The binder covers a mostly helical surface of a ribbon-helix-helix domain-containing protein from a Rhodospirillaceae bacterium, where a patch of nonpolar side chains is bordered by acidic ones.

Target sequence: MTTLVNRNVVVDGRRTSMRLEPEMWEALEEVCRREDITVSEFCSIVDGIRGDGGLTAATRVCLLLYFRDVAQEKPRRTPRSATKILPAPASEMV

Starting minibinder, 72 residues: PPFPNRLVRVLLLYIRYLYPNARIRPYPEGGVYIYDVLVSRNMLFRLIATKKPSGRYRIRVERIRLRREDLQ

Backbone model:
């Protein structure tokens, strides 16, 4: 319990409770920022496709798959920071 | 391939993991993507990705149960 954070989430108009580690809440919020959706929207999507597993377990798997996909799709086209002044690329060349 | 964003791709991957024989039929149309995912003889998931004014996508999931009378 001490490593899990409980938050209420509205899923399809009903309140439900999810318990996730703080790091998993941060990951969920990051996916939501990247996708321009709310946590409630994300959880509702996952709830709609999950099988016999619980919403929390399905959410963890989806978060894992999301960031694995980010890591695997790294064809470095010009990053947005490269079109601006970029101190980091100069230090990276060292 | 017609994946409007990363989350749609991830969701389809997760569905295929759960149902390895799922069949996916995309219907792209002017800022709307519909993916009909046949997961069994009685179950269809419909993922609907609709482009928002911001340029990002709103995603909905519908579960469609096929009734026995539909299997004549």
């Amino acid at each position: 319990m001490t490593t899990l954070v409980n938050r209420n989430v509205v899923v399809d108009g009903r309140r439900t409770s999810m318990r996730l580690e703080p790091e998993m809440w941060e990951a969920l919020e990051e996916v939501c920022r990247r996708e321009d959706i709310t946590v409630s929207e994300f959880c509702s999507i996952v709830d709609g496709i999950r099988g016999d597993g619980g919403l929390t377990a399905a959410t963890r798997v989806c978060l894992l798959l999301y960031f694995r996909d980010v890591a695997q799709e790294k064809p470095r086209r010009t990053p947005r920071s490269a079109t601006k002044i970029l101190p980091a690329p100069a230090s990276e060349m060292v | 391939p017609p994946f409007p964003n990363r989350l749609v791709r991830v969701l389809l991957l997760y569905i295929r993991y759960l149902y390895p024989n799922a069949r996916i039929r995309p219907y792209p149309e002017g800022g709307v993507y519909i993916y009909d995912v046949l997961v069994s003889r009685n179950m269809l998931f419909r993922l609907i990705a609709t482009k928002k004014p911001s340029g990002r996508y709103r995603i909905r999931v519908e579960r469609i149960r096929l009734r026995r009378e539909d299997l004549q």

All structures and binding effects described here are computed, and none has been measured. Each variant is made from and compared with the template, the best design so far, and its mutations are carried forward only where stated.

## Variant 1

Q: Does Arg58Asn improve binding, or is it a liability?

A: It's a predicted liability. On the binder's fourth strand, both side chains only graze target Glu41. Losing a positive charge near an acid may matter, but the contacts give no firm explanation.

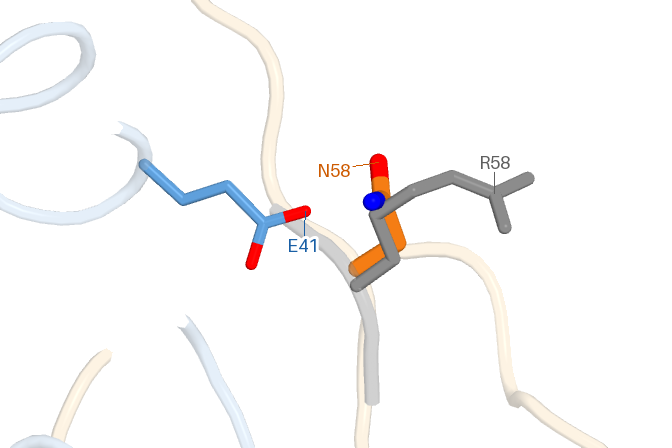
Arg58Asn near target Glu41, with the old side chain gray, the new one orange and the target's residues blue. Here and below, any dashes link polar atoms that lie close in one sampled model; some don't hold up in repeat predictions, and the text doesn't count them.

## Variant 2

Q: Is Arg9His + Val10Leu + Tyr14Leu + Leu18Trp likely to make the binder stickier?

A: No, it is predicted to be far less sticky. In the first helix, His9 loses the salt bridge to target Asp69, and Leu14 gives up tyrosine's contacts with target Ala58 and Val61. Leu10 gains target Asp69, and Trp18 spreads from target Arg50 to Ile49, Gly51 and Ala58. These additions apparently cannot compensate, though no single mutation can be blamed.

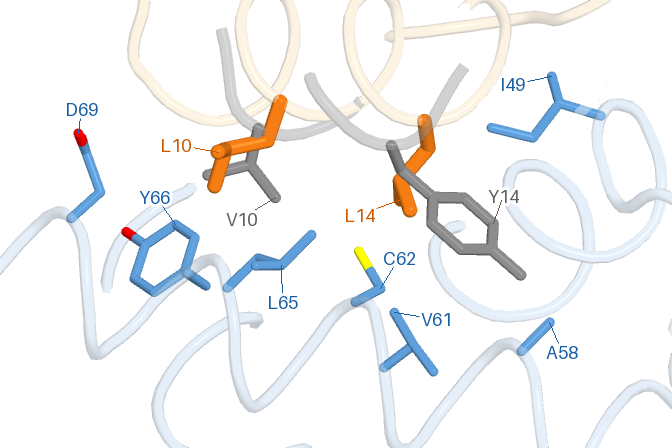
Tyr14Leu and Val10Leu among target Ile49, Ala58, Val61, Leu65 and Tyr66.

## Variant 3

Q: Does Pro28Arg give the target a stronger partner than the template?

A: No, a roughly equivalent one is predicted. Neither residue at this first-strand position makes lasting contact with the target.

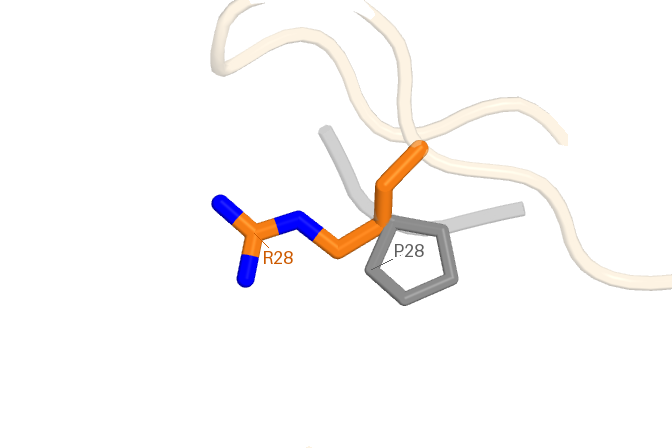
Pro28Arg, with no target residue close enough to draw.

## Variant 4

Q: Does Arg6Ala improve binding, or is it a liability?

A: It's a computed liability. Arg6, in the first helix, lies against target Tyr66, Asp69 and Val70, forms salt bridges to Asp69 and Glu73, and hydrogen-bonds to the Asp69 backbone. Alanine retains only Tyr66, suggesting that this acidic edge rewards arginine's reach and charge.

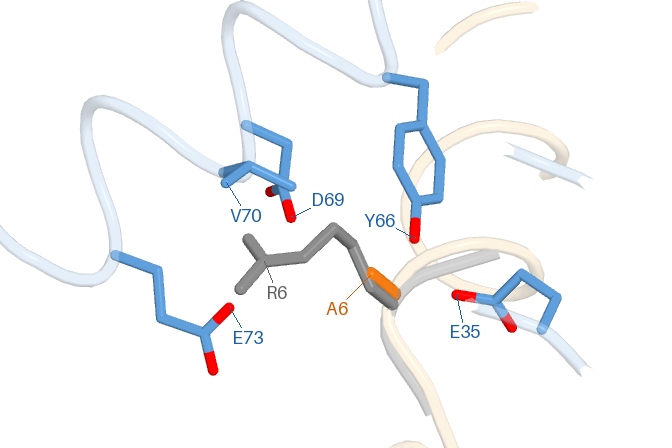
Arg6Ala beside target Tyr66, Asp69, Val70 and Glu73.

## Variant 5

Q: Is Leu7Phe likely to make the binder stickier?

A: No, it is expected to be less sticky. Leu7, in the first helix, rests against target Glu35 and Phe42, and phenylalanine adds Ile37, Ile45 and Tyr66. The ring may fit awkwardly, but the contacts alone don't explain the decline.

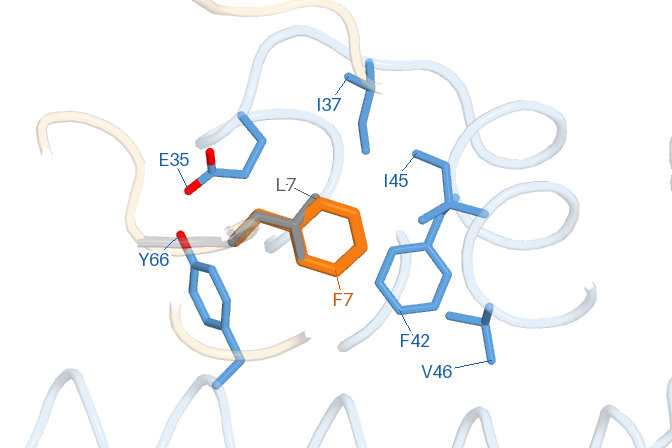
Leu7Phe among target Glu35, Ile37, Phe42, Ile45 and Tyr66.

## Variant 6

Q: Does Tyr17Arg + Leu18Arg + Gly30Asp + Phe45Leu give the target a stronger partner?

A: Yes, a stronger one is predicted, and all four mutations enter the template. In the first helix, Arg17 approaches the like-charged target Arg68, where tyrosine had no stable contact. Arg18 drops leucine's contact with target Arg50, which binder Tyr14 now touches. Loop residue 30 stays out of contact, and on the third strand Leu45 only brushes target Gly48 and Ile49, whereas phenylalanine rested on Ile49. These changes don't readily explain the gain, and no mutation earns individual credit.

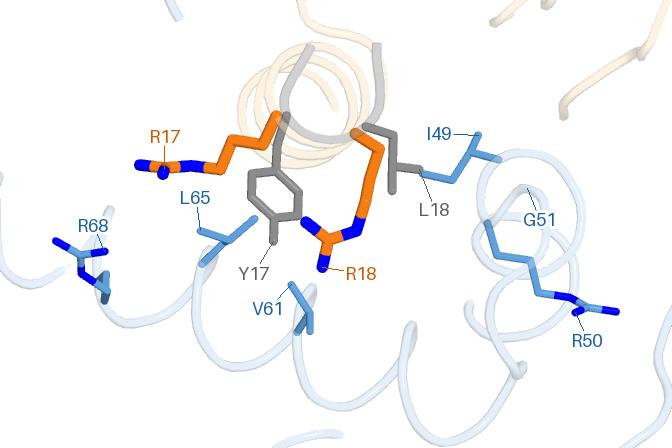
Leu18Arg and Tyr17Arg near target Arg50, Val61, Leu65 and Arg68.

## Variant 7

Q: Does Pro2Ile improve binding, or is it a liability?

A: Neither; it's predicted to be neutral. This loop position stays off the target, and a new hydrogen bond from binder Tyr19 to the backbone of target Gly51 brings no evident benefit.

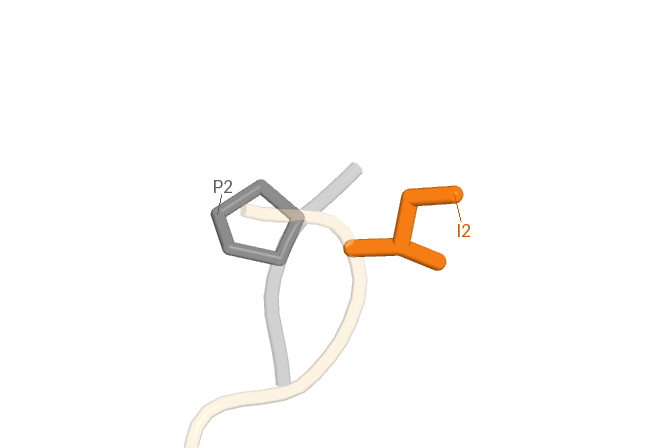
Pro2Ile, with no target residue in drawing range.

## Variant 8

Q: Is Leu11Val likely to make the binder stickier?

A: No, the prediction is less sticky. Both residues reach target Ile45 and Ile49 from the first helix, but binder Leu7 loses target Tyr66. Shorter, beta-branched valine may fill the space less well and suit the helix less.

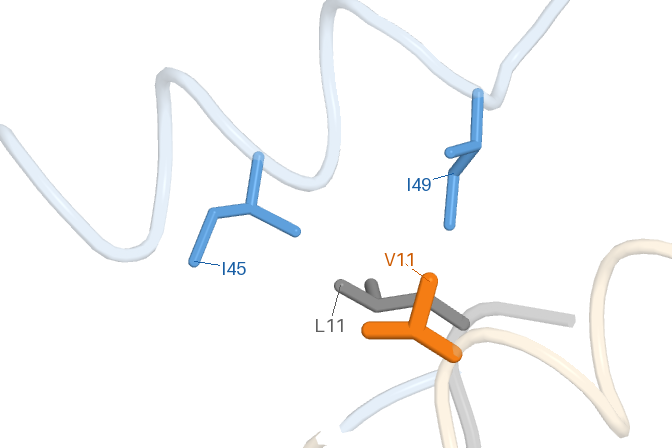
Leu11Val against target Ile45 and Ile49.

## Variant 9

Q: Does Arg6Phe + Leu13Glu + Tyr14Arg + Arg17Tyr give the target a stronger partner?

A: No, a far weaker one is predicted. All four sit in the first helix. Phe6 keeps arginine's neighbors but loses its salt bridges and hydrogen bond. Arg14 brings charge onto a nonpolar patch and loses target Arg50, Ala58 and Leu65. Position 13, previously free, pairs with target Arg68 but nears the like-charged Asp69, while Tyr17 removes a positive charge beside that same arginine. The losses at positions 6 and 14 plausibly dominate, though neither is isolated.

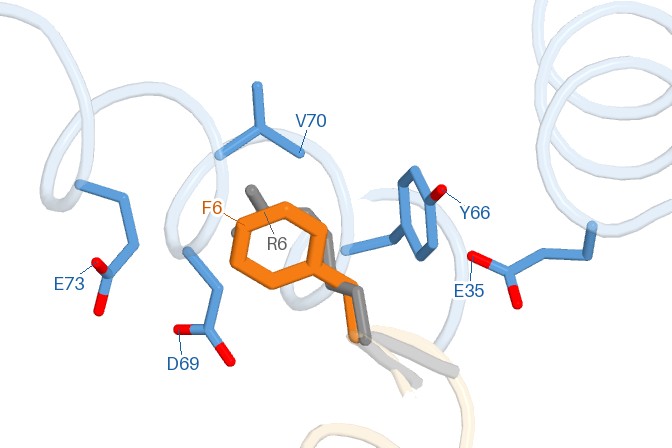
Arg6Phe beside target Tyr66, Asp69, Val70 and Glu73.

## Variant 10

Q: Does Arg6Ile + Leu11Arg + Leu45Ile + Ile59Leu improve binding, or is it a liability?

A: It's a large predicted liability. The binder cannot be placed reliably, so its new contacts are unknown. Removing Arg6's salt bridges and putting a charge where Leu11 meets target Ile45 and Ile49 seem likelier causes than the two conservative strand mutations.

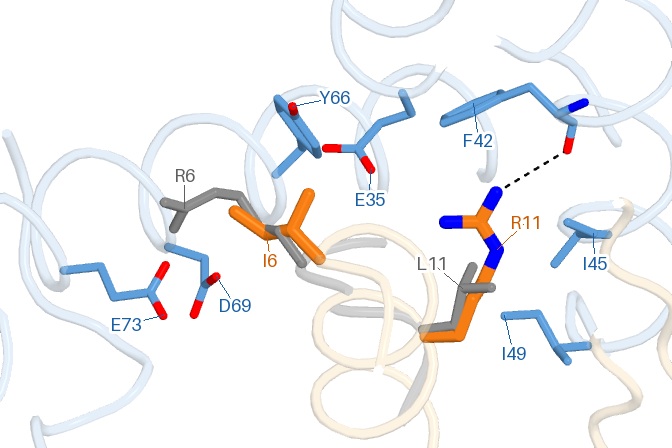
Arg6Ile and Leu11Arg with target Ile45, Ile49, Tyr66, Asp69 and Glu73.

## Variant 11

Q: Is Arg9Ser likely to make the binder stickier?

A: No, it is modelled as less sticky. The first helix loses a salt bridge to target Asp69, and binder Tyr14 slips off target Arg50. Serine, like histidine earlier, makes no lasting contact here, suggesting that a long, positive side chain matters.

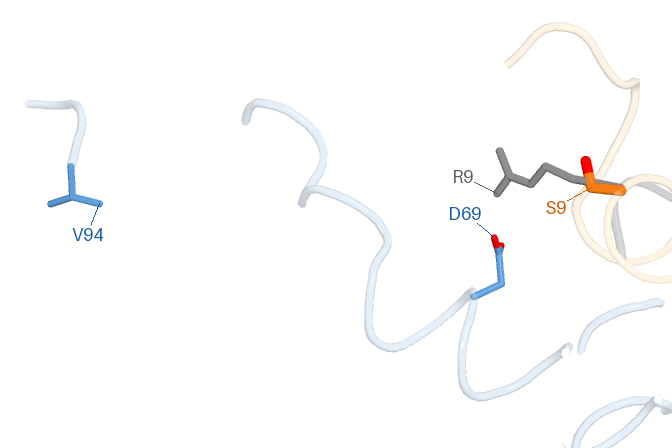
Arg9Ser with target Asp69 and Val94.

## Variant 12

Q: Does Leu12Asn + Arg18Lys + Ile59Met + Arg63Lys give the target a stronger partner?

A: No, a much weaker one is expected. On the fourth strand, Lys63 loses arginine's hydrogen bond to the backbone of target Gly48, while Met59 keeps target Ile45. Lys18 gains a hydrogen bond to the backbone of target Arg50 and a salt bridge to Asp52. Position 12 stays out of contact, but asparagine could destabilize the first helix. The cause remains unresolved.

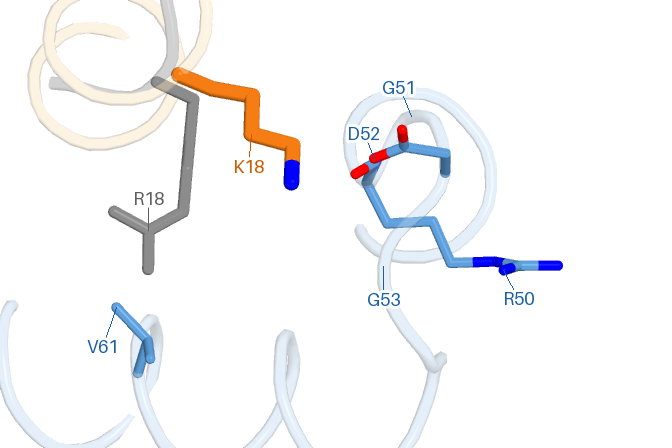
Arg18Lys near target Arg50, Gly51 and Asp52.

## Variant 13

Q: Does Phe3Ile improve binding, or is it a liability?

A: Neither; its computed effect is neutral. This loop position has no stable target contact either way, and binder Leu7 loses target Phe42 without apparent cost.

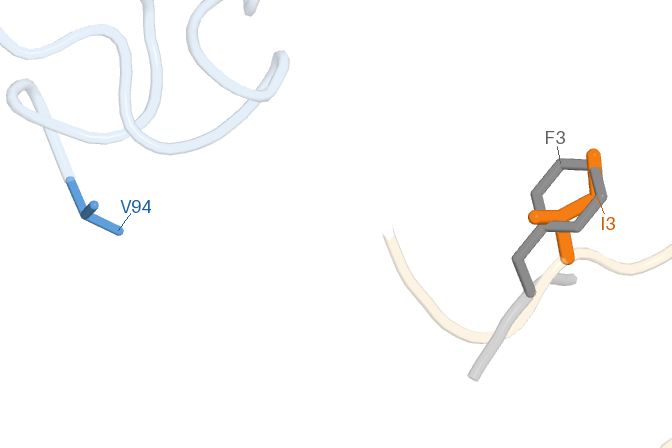
Phe3Ile with target Val94.

## Variant 14

Q: Is Pro28Arg likely to make the current template stickier?

A: Yes, it is predicted to be stickier, and Arg28 joins the template. Neither proline nor arginine holds onto the target, so contacts don't explain the gain. The same mutation is neutral in variant 3, so its effect may depend on the surrounding sequence.

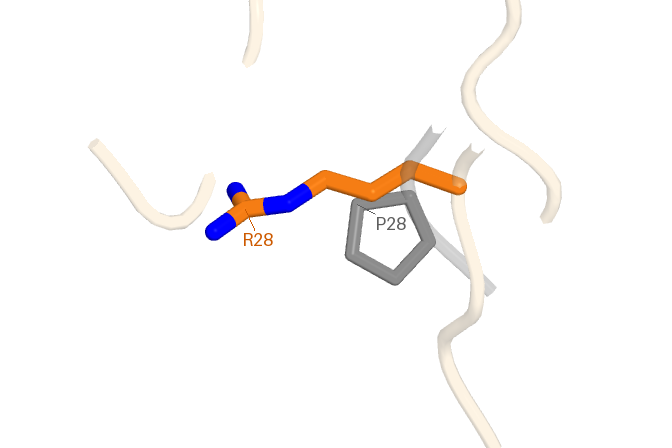
Pro28Arg, with no target residue near enough to show.

## Variant 15

Q: Does Pro1Asn give the target a stronger partner?

A: No, an equivalent one is expected. The binder's first residue stays unengaged, and Arg18 loses a hydrogen bond that it makes to the backbone of target Arg50 in the current template.

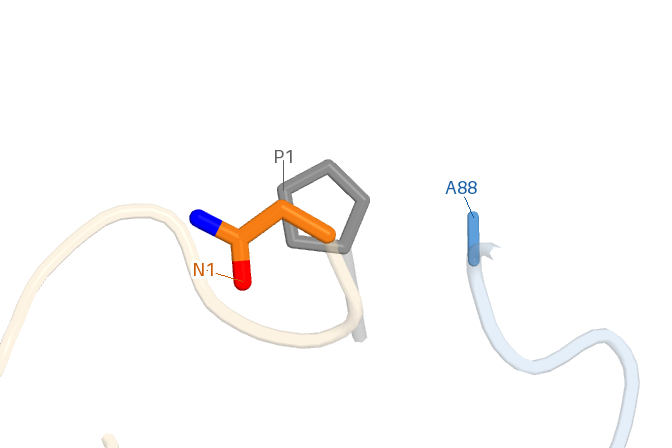
Pro1Asn near target Ala88, with the old binder laid onto the new pose.

## Variant 16

Q: Does Asn5Ser + Arg56Ser + Arg68Pro + Leu71Ala improve binding, or is it a liability?

A: Neither; the prediction is neutral. Loop residue Ser5 preserves the hydrogen bond to target Glu35. On the fourth strand, Ser56 trades a hydrogen bond to the backbone of target Arg34 for one to Asp36, plausibly an even exchange. Binder loop positions 68 and 71 remain out of contact.

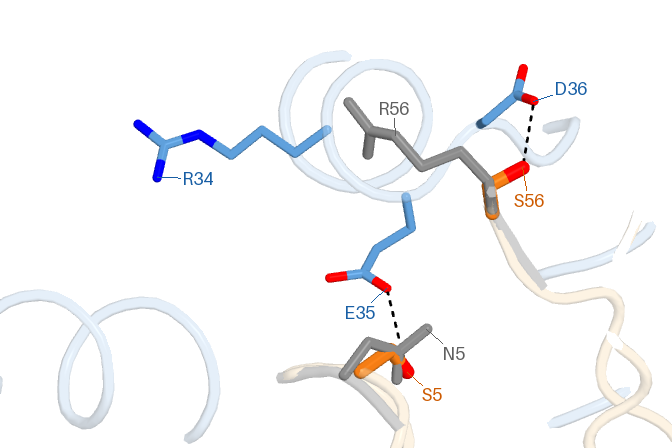
Arg56Ser and Asn5Ser beside target Arg34, Glu35 and Asp36.

## Variant 17

Q: Is Pro1Gln + Leu13Arg + Arg17Tyr + Arg56Ser likely to make the binder stickier?

A: No, predicted binding is about unchanged. Tyr17 touches target Val61 and removes a positive charge near target Arg68, but Arg13 introduces another while settling more firmly against target Leu65. These effects may cancel. Ser56 again hydrogen-bonds to target Asp36, and Gln1 stays free.

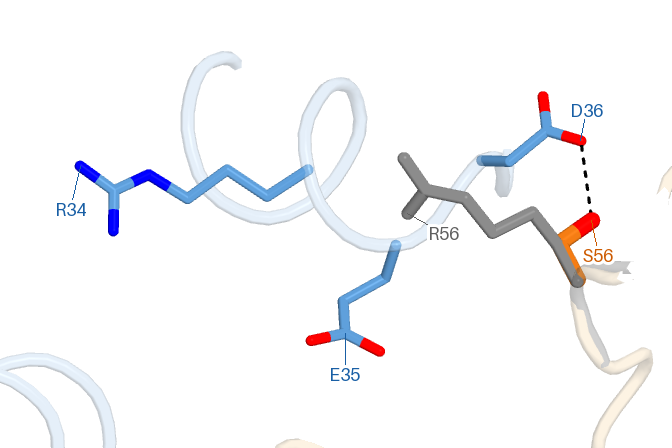
Arg56Ser beside target Arg34, Glu35 and Asp36.

## Variant 18

Q: Does Leu11Asp give the target a stronger partner?

A: No, a weaker one is predicted. Asp11 keeps target Ile49 but loses Ile45, and the binder shifts, with its Val10 leaving target Asp69 and its Leu45 leaving target Ile49. A short, charged side chain probably suits this greasy surface poorly.

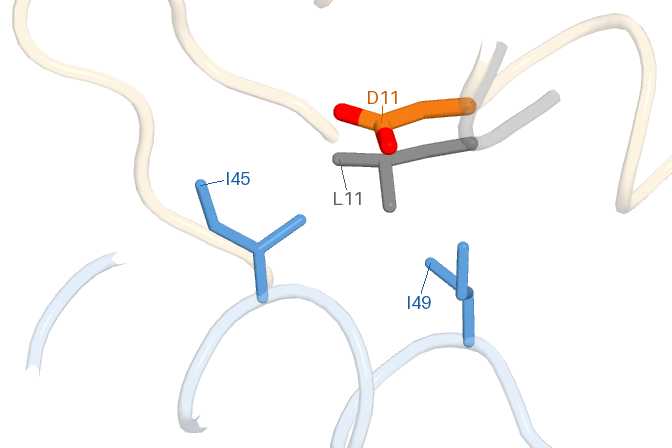
Leu11Asp with target Ile45 and Ile49.

## The resulting design

The best design overall is variant 14, which carries Tyr17Arg + Leu18Arg + Pro28Arg + Gly30Asp + Phe45Leu and is predicted to bind better than the start.

Its sequence: PPFPNRLVRVLLLYIRRRYPNARIRPYREDGVYIYDVLVSRNMLLRLIATKKPSGRYRIRVERIRLRREDLQ

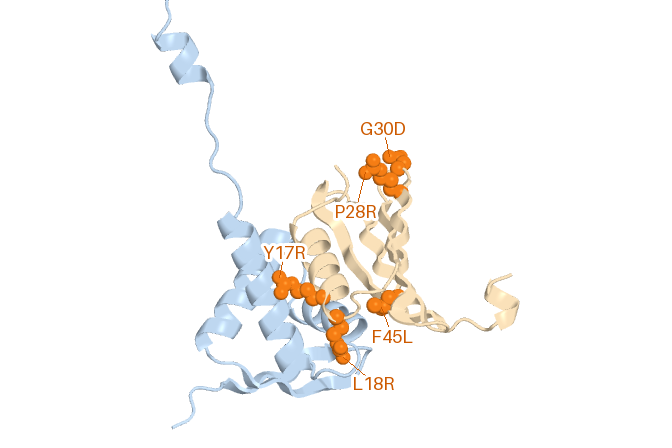
The final complex, with the target pale blue, the binder pale orange and side chains that differ from the start as orange spheres.

## What this target wants

The predictions favor a binder helix with arginines at positions 6 and 9 facing the acidic edge formed by target Asp69 and Glu73. Against the nonpolar patch, they prefer leucine to phenylalanine at position 7, and leucine to valine or aspartate at 11. Binder Val10 and Tyr14 extend this cover. Tyrosine appears worth keeping, although it is only replaced alongside other mutations.

Around the helix, binder Ile59 and Val61 cover target Ile45, while binder Lys52 pairs with target Asp36 and binder Arg63 reaches the backbone of target Gly48, though none is tested alone. Binder positions 5 and 56 tolerate serine, which still hydrogen-bonds, and the first three residues accept the substitutions tried.

The predictions argue against removing the binder's arginines at 6, 9 or 58, placing charge on the nonpolar patch, or assuming that a larger side chain helps just because it touches more of the target.